Interviewer: How does the starting antibody Fv sit on its target, a putative pre-16S rRNA nuclease from Levilactobacillus brevis?

Target: MKLMGLDVGSRTVGVAVSDALGWTAQGVEIIRINEDEEQFGLDRVGELIASHDVQGFVVGLPKNMNNSLGPRAEASKRYGDMLTARFNLPVDFEDERLTTVEAERMLVEQADTSRRKRKQVIDKLAAGLILQNYLDRHGKLTREK

Starting design: VH: EVQLVESGGGLVQPGGSLRLSCAASEFIFLNPEMSWVRQAPGKGLEWVSVIEDDGSTYYADSVKGRFTISRDNSKNTLYLQMNSLRAEDTGVYYCARQTTSILNYWGQGTLVTVSS VL: DIQMTQSPSSLSASVGDRVTITCQASQDIGYYLNWYQQKPGKAPKLLIFDRKYLATGVPSRFSASGSGTDFTFTISSLQPEDIATYYCHQARSYPWTFGQGTRLEIK

The two are predicted to dock like this:
Amino acid sequence: MKLMGLDVGSRTVGVAVSDALGWTAQGVEIIRINEDEEQFGLDRVGELIASHDVQGFVVGLPKNMNNSLGPRAEASKRYGDMLTARFNLPVDFEDERLTTVEAERMLVEQADTSRRKRKQVIDKLAAGLILQNYLDRHGKLTREK
Amino acid sequence: EVQLVESGGGLVQPGGSLRLSCAASEFIFLNPEMSWVRQAPGKGLEWVSVIEDDGSTYYADSVKGRFTISRDNSKNTLYLQMNSLRAEDTGVYYCARQTTSILNYWGQGTLVTVSS
Amino acid sequence: DIQMTQSPSSLSASVGDRVTITCQASQDIGYYLNWYQQKPGKAPKLLIFDRKYLATGVPSRFSASGSGTDFTFTISSLQPEDIATYYCHQARSYPWTFGQGTRLEIK
Repeated sequence: MKLMGLDVGSRTVGVAVSDALGWTAQGVEIIRINEDEEQFGLDRVGELIASHDVQGFVVGLPKNMNNSLGPRAEASKRYGDMLTARFNLPVDFEDERLTTVEAERMLVEQADTSRRKRKQVIDKLAAGLILQNYLDRHGKLTREK
Repeated sequence: EVQLVESGGGLVQPGGSLRLSCAASEFIFLNPEMSWVRQAPGKGLEWVSVIEDDGSTYYADSVKGRFTISRDNSKNTLYLQMNSLRAEDTGVYYCARQTTSILNYWGQGTLVTVSS
Repeated sequence: DIQMTQSPSSLSASVGDRVTITCQASQDIGYYLNWYQQKPGKAPKLLIFDRKYLATGVPSRFSASGSGTDFTFTISSLQPEDIATYYCHQARSYPWTFGQGTRLEIK
């Protein structure tokens, strides 16, 4: 079952996909959007669903560090509604509170990455980390069955 | 495609109990939010209960303390334990998969009749 | 609890007519308003979510608008297969609530 991971921001959506067995995740694209204009990039998501044969979504849920839900978490949940209603595929959420910090730390060990290129890589890596963390937890649940 | 099949409905006397089941057809378990929605004969829809992805549960006031929603992840099955049943609990009970604010996958329902 | 008042309760119209159903929330629900169609003997089906967006496979003759407390659902040119009961649904807060339903029939 191939899953798509999404890191939903107000101006971009980071996209990752899993392999068919659900073991590994890889960032594939950053979609530019405009949340304030209700331009959510769903046409492009649809193209990626088709080209990668995606069967479900994992959306990052950026809770506040005190475990409360802020405006970004509500926006991510709204995006999940759009995904499942538009594409008729299931959506789950994954806590992403430390994913951006993890992505930044991974890049500190790589020399010569420009700030702009680092931003693009961080956004793709964040989507990949969201999906990978979900796969690791979901794989344990599936195996315990 | 997600398919939901309810079972466990039937005729029960007031004060009795029933347990409804809802089986999902997917083999890969995503940890979905799931709801029960009921409909009395000839009446509108009434939301009953939800279990969220983190296991939190919420109930309509009309069923609080009498109904318990739960799920078994190993069986991809949602349950509704209904105790202290009343005539006004009569109706068709649908399970539905919930994403945040929408109910986009529904079962065909199971009939519960509470009558002497 | 948030009460949803749906109007009219029943409605009869001819094929090709424009049909309008309204739904009013007892408090501001923002964009957390959905519309469902239920045909006799069947489970409900999501038509419109987030106040105005069509679910997959829903024909373009269906539309909706509104925000806050006042919402409108429209069928631009009624077809025979649109015979159903229509429900609005608020998802702003638990307990979730539905409107009373609008039974739509063809003359």

Designer: All structures and outcomes here are computed predictions, not assay results. Numbering is sequential along each chain. Binder residues carry VH or VL, and unlabelled residues are the target's.

CDR-H3 lies along the helix bearing K77, D81 and T84, while VH R97 pairs with D92 on a strand. In CDR-L2, VL D50 forms a salt bridge with R78, and VL R51 and VL K52 do so with E38. This design is our initial template, meaning the best so far.

Interviewer: With Y to H at VH position 105 and Y to W at VL position 53, is binding tightened or loosened?

Designer: Seemingly neither, in the prediction, so the template stays. VH H105 keeps the tyrosine's hydrogen bond to N88. VL W53 rests against E38, giving up a hydrogen bond to it and contact with M82. New contacts from VH F29 may offset that.

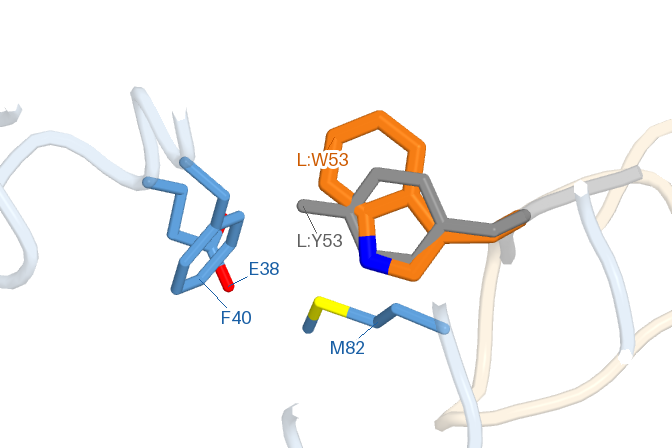
Y to W at VL position 53 beside E38, F40 and M82, with the old side chain gray, the new one orange and target residues blue. In every panel, a dashed line is a polar contact in that particular model; the text goes by what most predictions agree on, which may be fewer bonds.

Interviewer: What verdict would you give T to V at VH position 100 with R to K at VL position 51?

Designer: Very unfavourable; predicted binding drops sharply, and the variant has no reliable placement. VH T100 hydrogen-bonds to the K77 backbone, and VL R51 pairs with E38. Valine lacks a hydroxyl and lysine has a shorter reach, but neither substitution can be singled out.

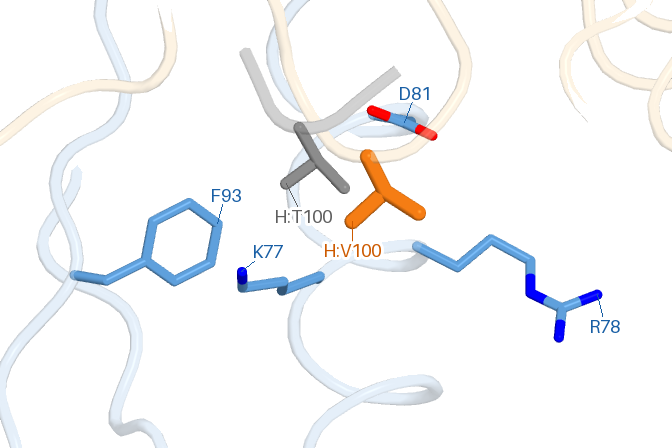
T to V at VH position 100, with K77, R78, D81 and F93.

Interviewer: What does I to E at VH position 102 with A to I at VL position 55 do?

Designer: It greatly weakens predicted binding, leaving the docking uncertain. VH I102 lies against D81, where a glutamate would probably be repelled. VL A55 only grazes A85, and isoleucine adds bulk there, so either could contribute.

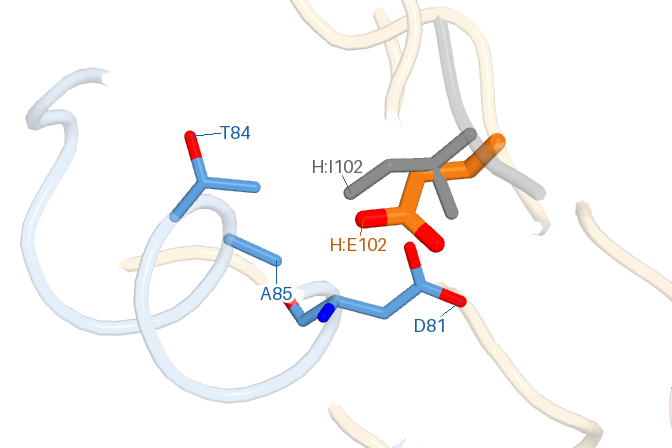
I to E at VH position 102, overlaid on the template's pose, with D81, T84 and A85.

Interviewer: What's T to I at VH position 99 likely to do?

Designer: Likely diminish binding severely; no dependable complex is predicted. VH T99 sits against T84. I infer that this spot on the helix suits a small polar side chain better than a larger, greasy one.

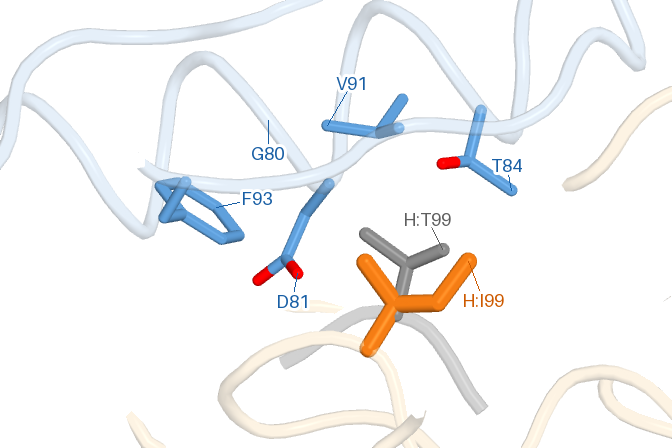
T to I at VH position 99, with G80, D81, T84, V91 and F93.

Interviewer: Should the variant with Y to R at VL position 31 bind worse than the template?

Designer: Yes, it is predicted to be plainly worse. The CDR-L1 tyrosine rests on R78. Arginine still touches it but brings a like charge, and the salt bridges from VL D50 to R78 and VL R51 to E38 disappear. Repulsion probably unsettles this charged patch.

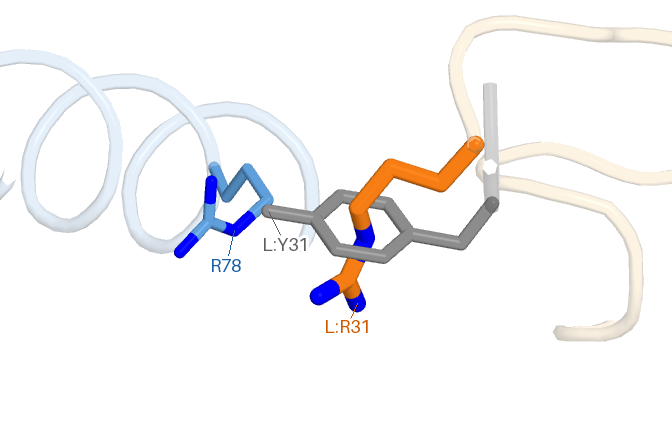
Y to R at VL position 31, beside R78.

Interviewer: Do S to R at VH position 101 and A to V at VL position 55 tighten or loosen binding?

Designer: Neither, by the look of the prediction. VH R101 keeps the backbone hydrogen bond to D81, trading the serine's side-chain bond for a salt bridge with E74. VL V55 meets A85 more fully than alanine does. Gains and losses may cancel, and neither substitution is kept.

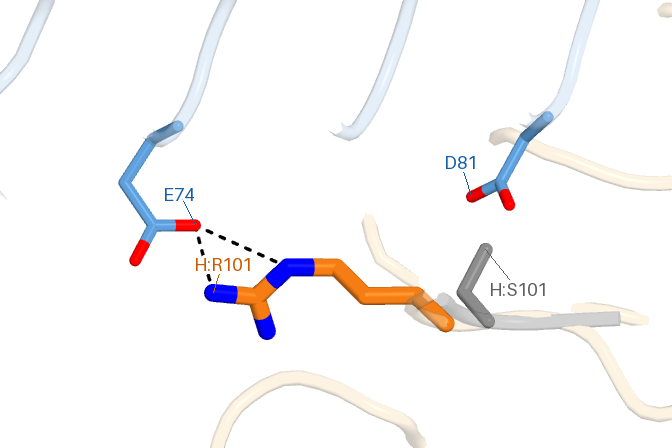
S to R at VH position 101, with E74 and D81.

Interviewer: What's your verdict on P to K at VH position 32 with T to D at VL position 56?

Designer: Strongly unfavourable; predicted binding falls steeply, with no trustworthy pose. VH P32 only brushes D92, though proline may shape CDR-H1. VL T56 hydrogen-bonds to the backbone of A85 and R86 and nestles against R86 and N88. Aspartate might fit that helix end poorly, but the effects can't be separated.

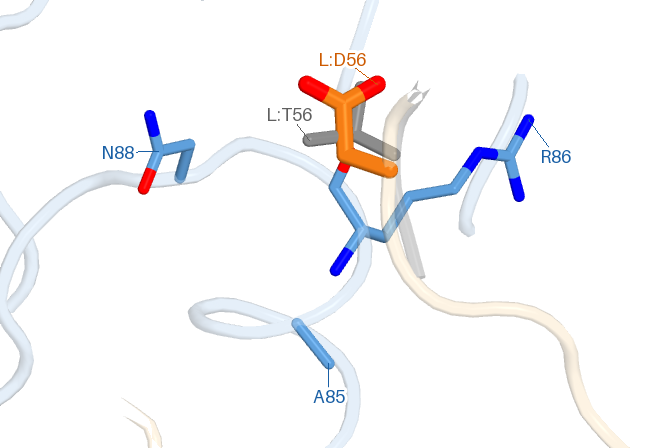
T to D at VL position 56, with A85, R86 and N88.

Interviewer: What do I to W at VH position 28 and Y to Q at VH position 105 do to binding?

Designer: They weaken it, according to the prediction. VH I28 skims H138, and tryptophan finds no lasting contact. VH Q105 loses the tyrosine's hydrogen bond to N88. The bonds from VH R97 to the V91 backbone and VH N104 to T84 also go, suggesting a wider disturbance.

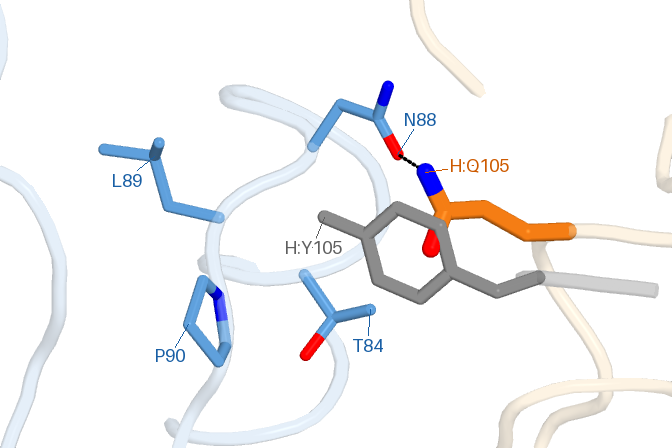
Y to Q at VH position 105, with T84, N88, L89 and P90.

Interviewer: What are D to Y at VH position 53 and N to Q at VH position 104 likely to do?

Designer: Likely enhance binding, and this variant becomes the template. In CDR-H2, VH D53 hardly reaches F93, whereas tyrosine lies against L61 and K63 and hydrogen-bonds to K63. The longer VH Q104 trades a hydrogen bond to T84 for one to N88, while still resting on T84. VH F29 also gains contacts, including Y134. Better surface coverage may explain the gain, which belongs to the pair.

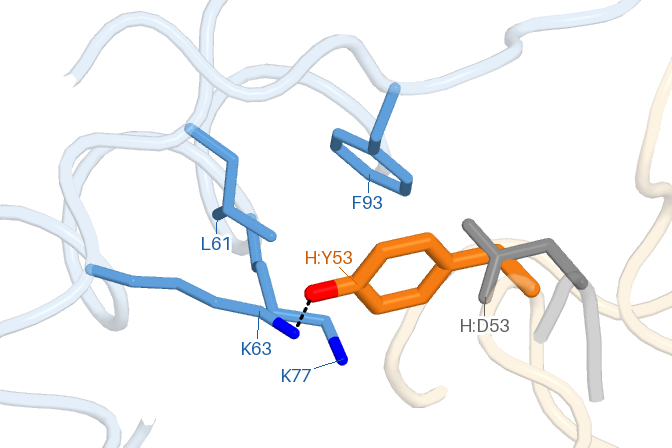
D to Y at VH position 53, with L61, K63, K77 and F93.

Interviewer: Should T to S at VH position 100 bind worse than this template?

Designer: No, it is predicted to bind better, and it becomes the template. Serine stays against K77 but drops the hydrogen bond to its backbone. Meanwhile VH E33 meets F93, VH Y53 meets K77, and VH R97 regains its salt bridge with D92. Removing a methyl group may let these neighbours settle closer.

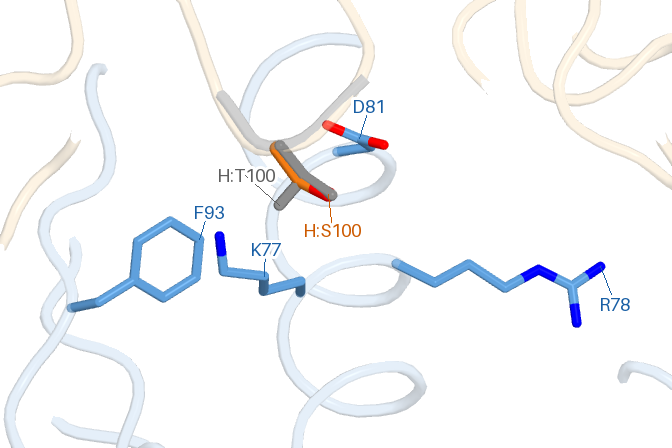
T to S at VH position 100, with K77, R78, D81 and F93.

Interviewer: With I to R at VH position 28, is binding tightened or loosened?

Designer: Apparently neither in the model, so the template stands. Isoleucine grazes H138, and arginine only grazes Y134 and H138, as expected at the fringe of an interface. A salt bridge appears between VH E52 and K77 without evident benefit.

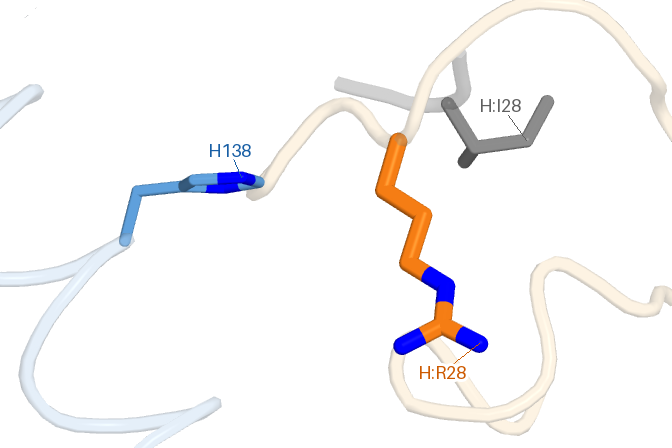
I to R at VH position 28, near H138.

Interviewer: How would you judge S to K at VH position 101 with I to W at VH position 102?

Designer: Very unfavourable; predicted binding plunges and the pose is unresolved. VH S101 hydrogen-bonds to D81, and VH I102 fits against D81, T84 and A85. Since arginine is tolerated at VH position 101 in another pairing, I suspect the tryptophan's bulk, though it isn't isolated.

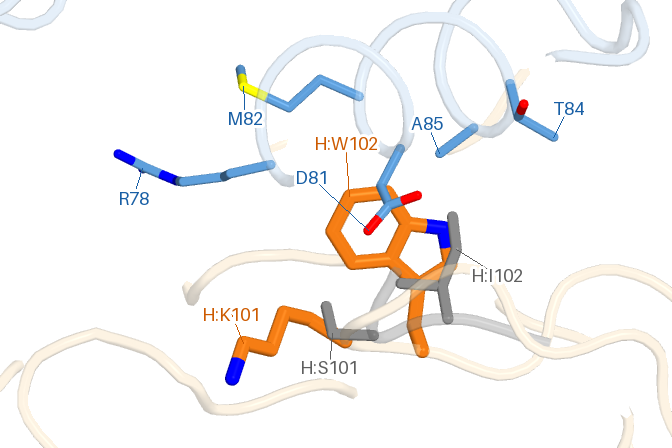
S to K at VH position 101 and I to W at VH position 102, with R78, D81, M82, T84 and A85.

Interviewer: What does T to I at VH position 99 do together with S to T at VH position 101?

Designer: The pair plainly weakens predicted binding, although a complex still forms. VH T101 preserves the hydrogen bonds to D81. VH I99 keeps the threonine's contacts with G80, T84 and V91 but loses F93, and VH Y53 leaves K77. That fits isoleucine being awkward here, as it is alone on the starting design.

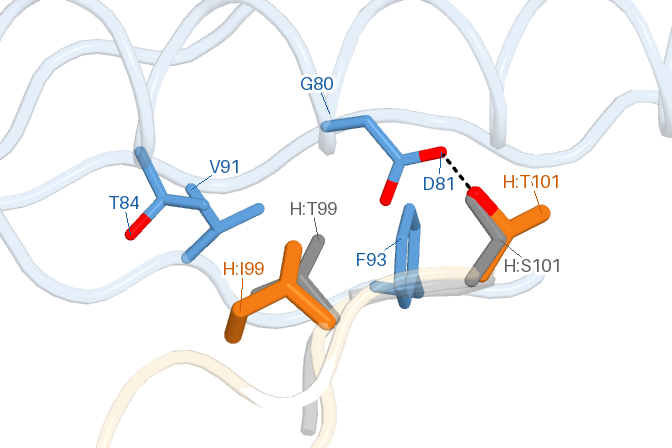
T to I at VH position 99 and S to T at VH position 101, with G80, D81, T84, V91 and F93.

Interviewer: What's Y to F at VH position 53 with F to L at VL position 49 likely to do?

Designer: Likely nothing much, so the template is unchanged. VH F53 loses the hydrogen bond to K63 and contact with K77, yet still covers L61, K63 and F93, suggesting the ring matters more than the hydroxyl. In the framework, VL L49 covers D81, M82 and A85, as phenylalanine does.

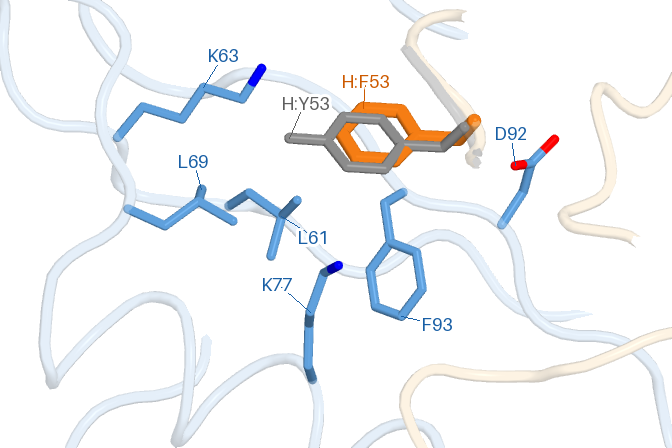
Y to F at VH position 53, with L61, K63, L69, K77, D92 and F93.

Interviewer: Should I to R at VH position 28 with I to Y at VH position 102 bind worse than the template?

Designer: Yes, far worse in the prediction, with no credible docking. The peripheral arginine is neutral alone, which points to the tyrosine. Its ring probably overfills the space where VH I102 meets D81, T84 and A85.

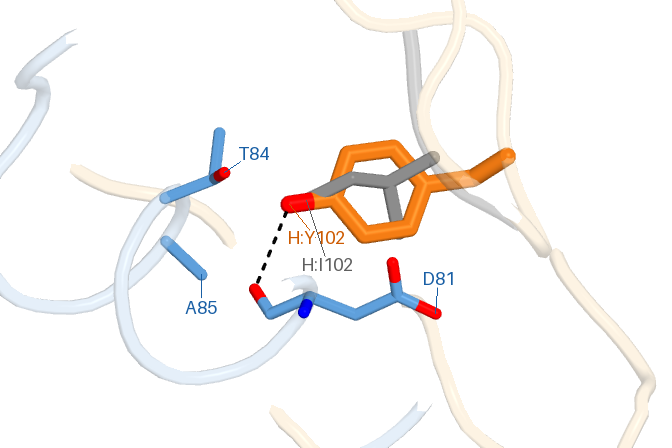
I to Y at VH position 102, with D81, T84 and A85.

Interviewer: Do E to W at VH position 52 and Y to R at VL position 31 tighten or loosen binding?

Designer: They loosen it, by the look of the prediction. VH E52 scarcely reaches K77, while tryptophan lies against L69. But VL R31 again puts positive charge where tyrosine rests on R78, and the VL D50 salt bridge to R78 is lost. The tryptophan's own effect is unclear.

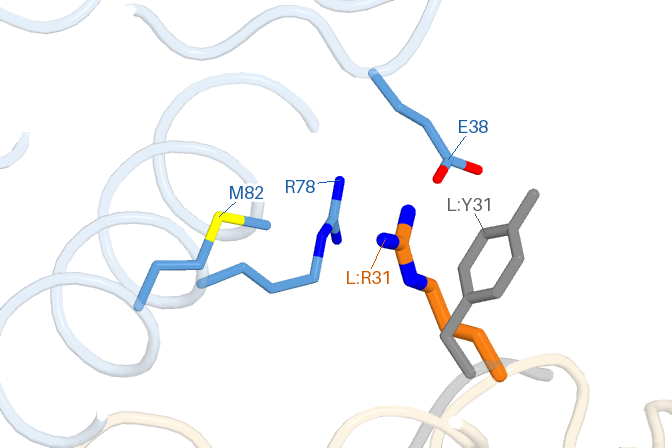
Y to R at VL position 31, with E38, R78 and M82.

Interviewer: Which design comes out best overall?

Designer: The one carrying D to Y at VH position 53, T to S at VH position 100 and N to Q at VH position 104. It is predicted to bind far better than the start, with a confidently modelled interface.

Final design: VH: EVQLVESGGGLVQPGGSLRLSCAASEFIFLNPEMSWVRQAPGKGLEWVSVIEYDGSTYYADSVKGRFTISRDNSKNTLYLQMNSLRAEDTGVYYCARQTSSILQYWGQGTLVTVSS VL: DIQMTQSPSSLSASVGDRVTITCQASQDIGYYLNWYQQKPGKAPKLLIFDRKYLATGVPSRFSASGSGTDFTFTISSLQPEDIATYYCHQARSYPWTFGQGTRLEIK

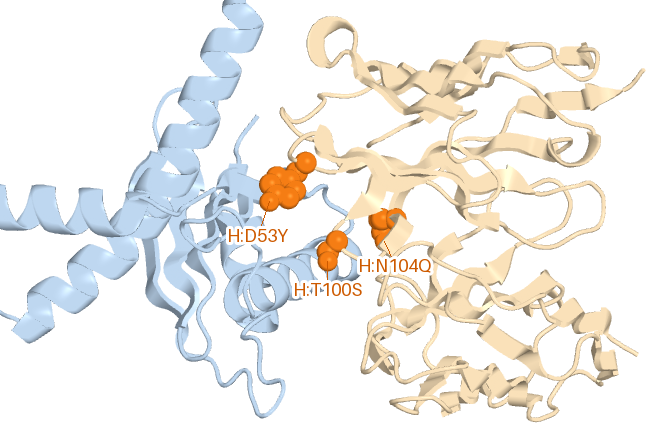
The whole final complex, with the target pale blue, the binder pale orange and side chains that differ from the start as orange spheres.

Interviewer: What does this target want from a binder?

Designer: The predictions favour a compact CDR-H3 along the helix: threonine at VH 99, serine at VH 100, a backbone hydrogen bond from VH 101 to D81, and isoleucine at VH 102. Around it, they favour an aromatic ring at VH 53 over L61, K63 and F93, hydrogen-bonding side chains at VH 104 and VH 105 facing N88, and VH R97 opposite D92.

In VL, the favoured design has a hydrophobic side chain at position 49, threonine at 56 against the helix end, and complementary charges, with VL D50 facing R78 and VL R51 and VL K52 facing E38. The predictions argue against arginine at VL 31, isoleucine at VH 99 and, less certainly because those substitutions come paired, large rings or negative charge at VH 102.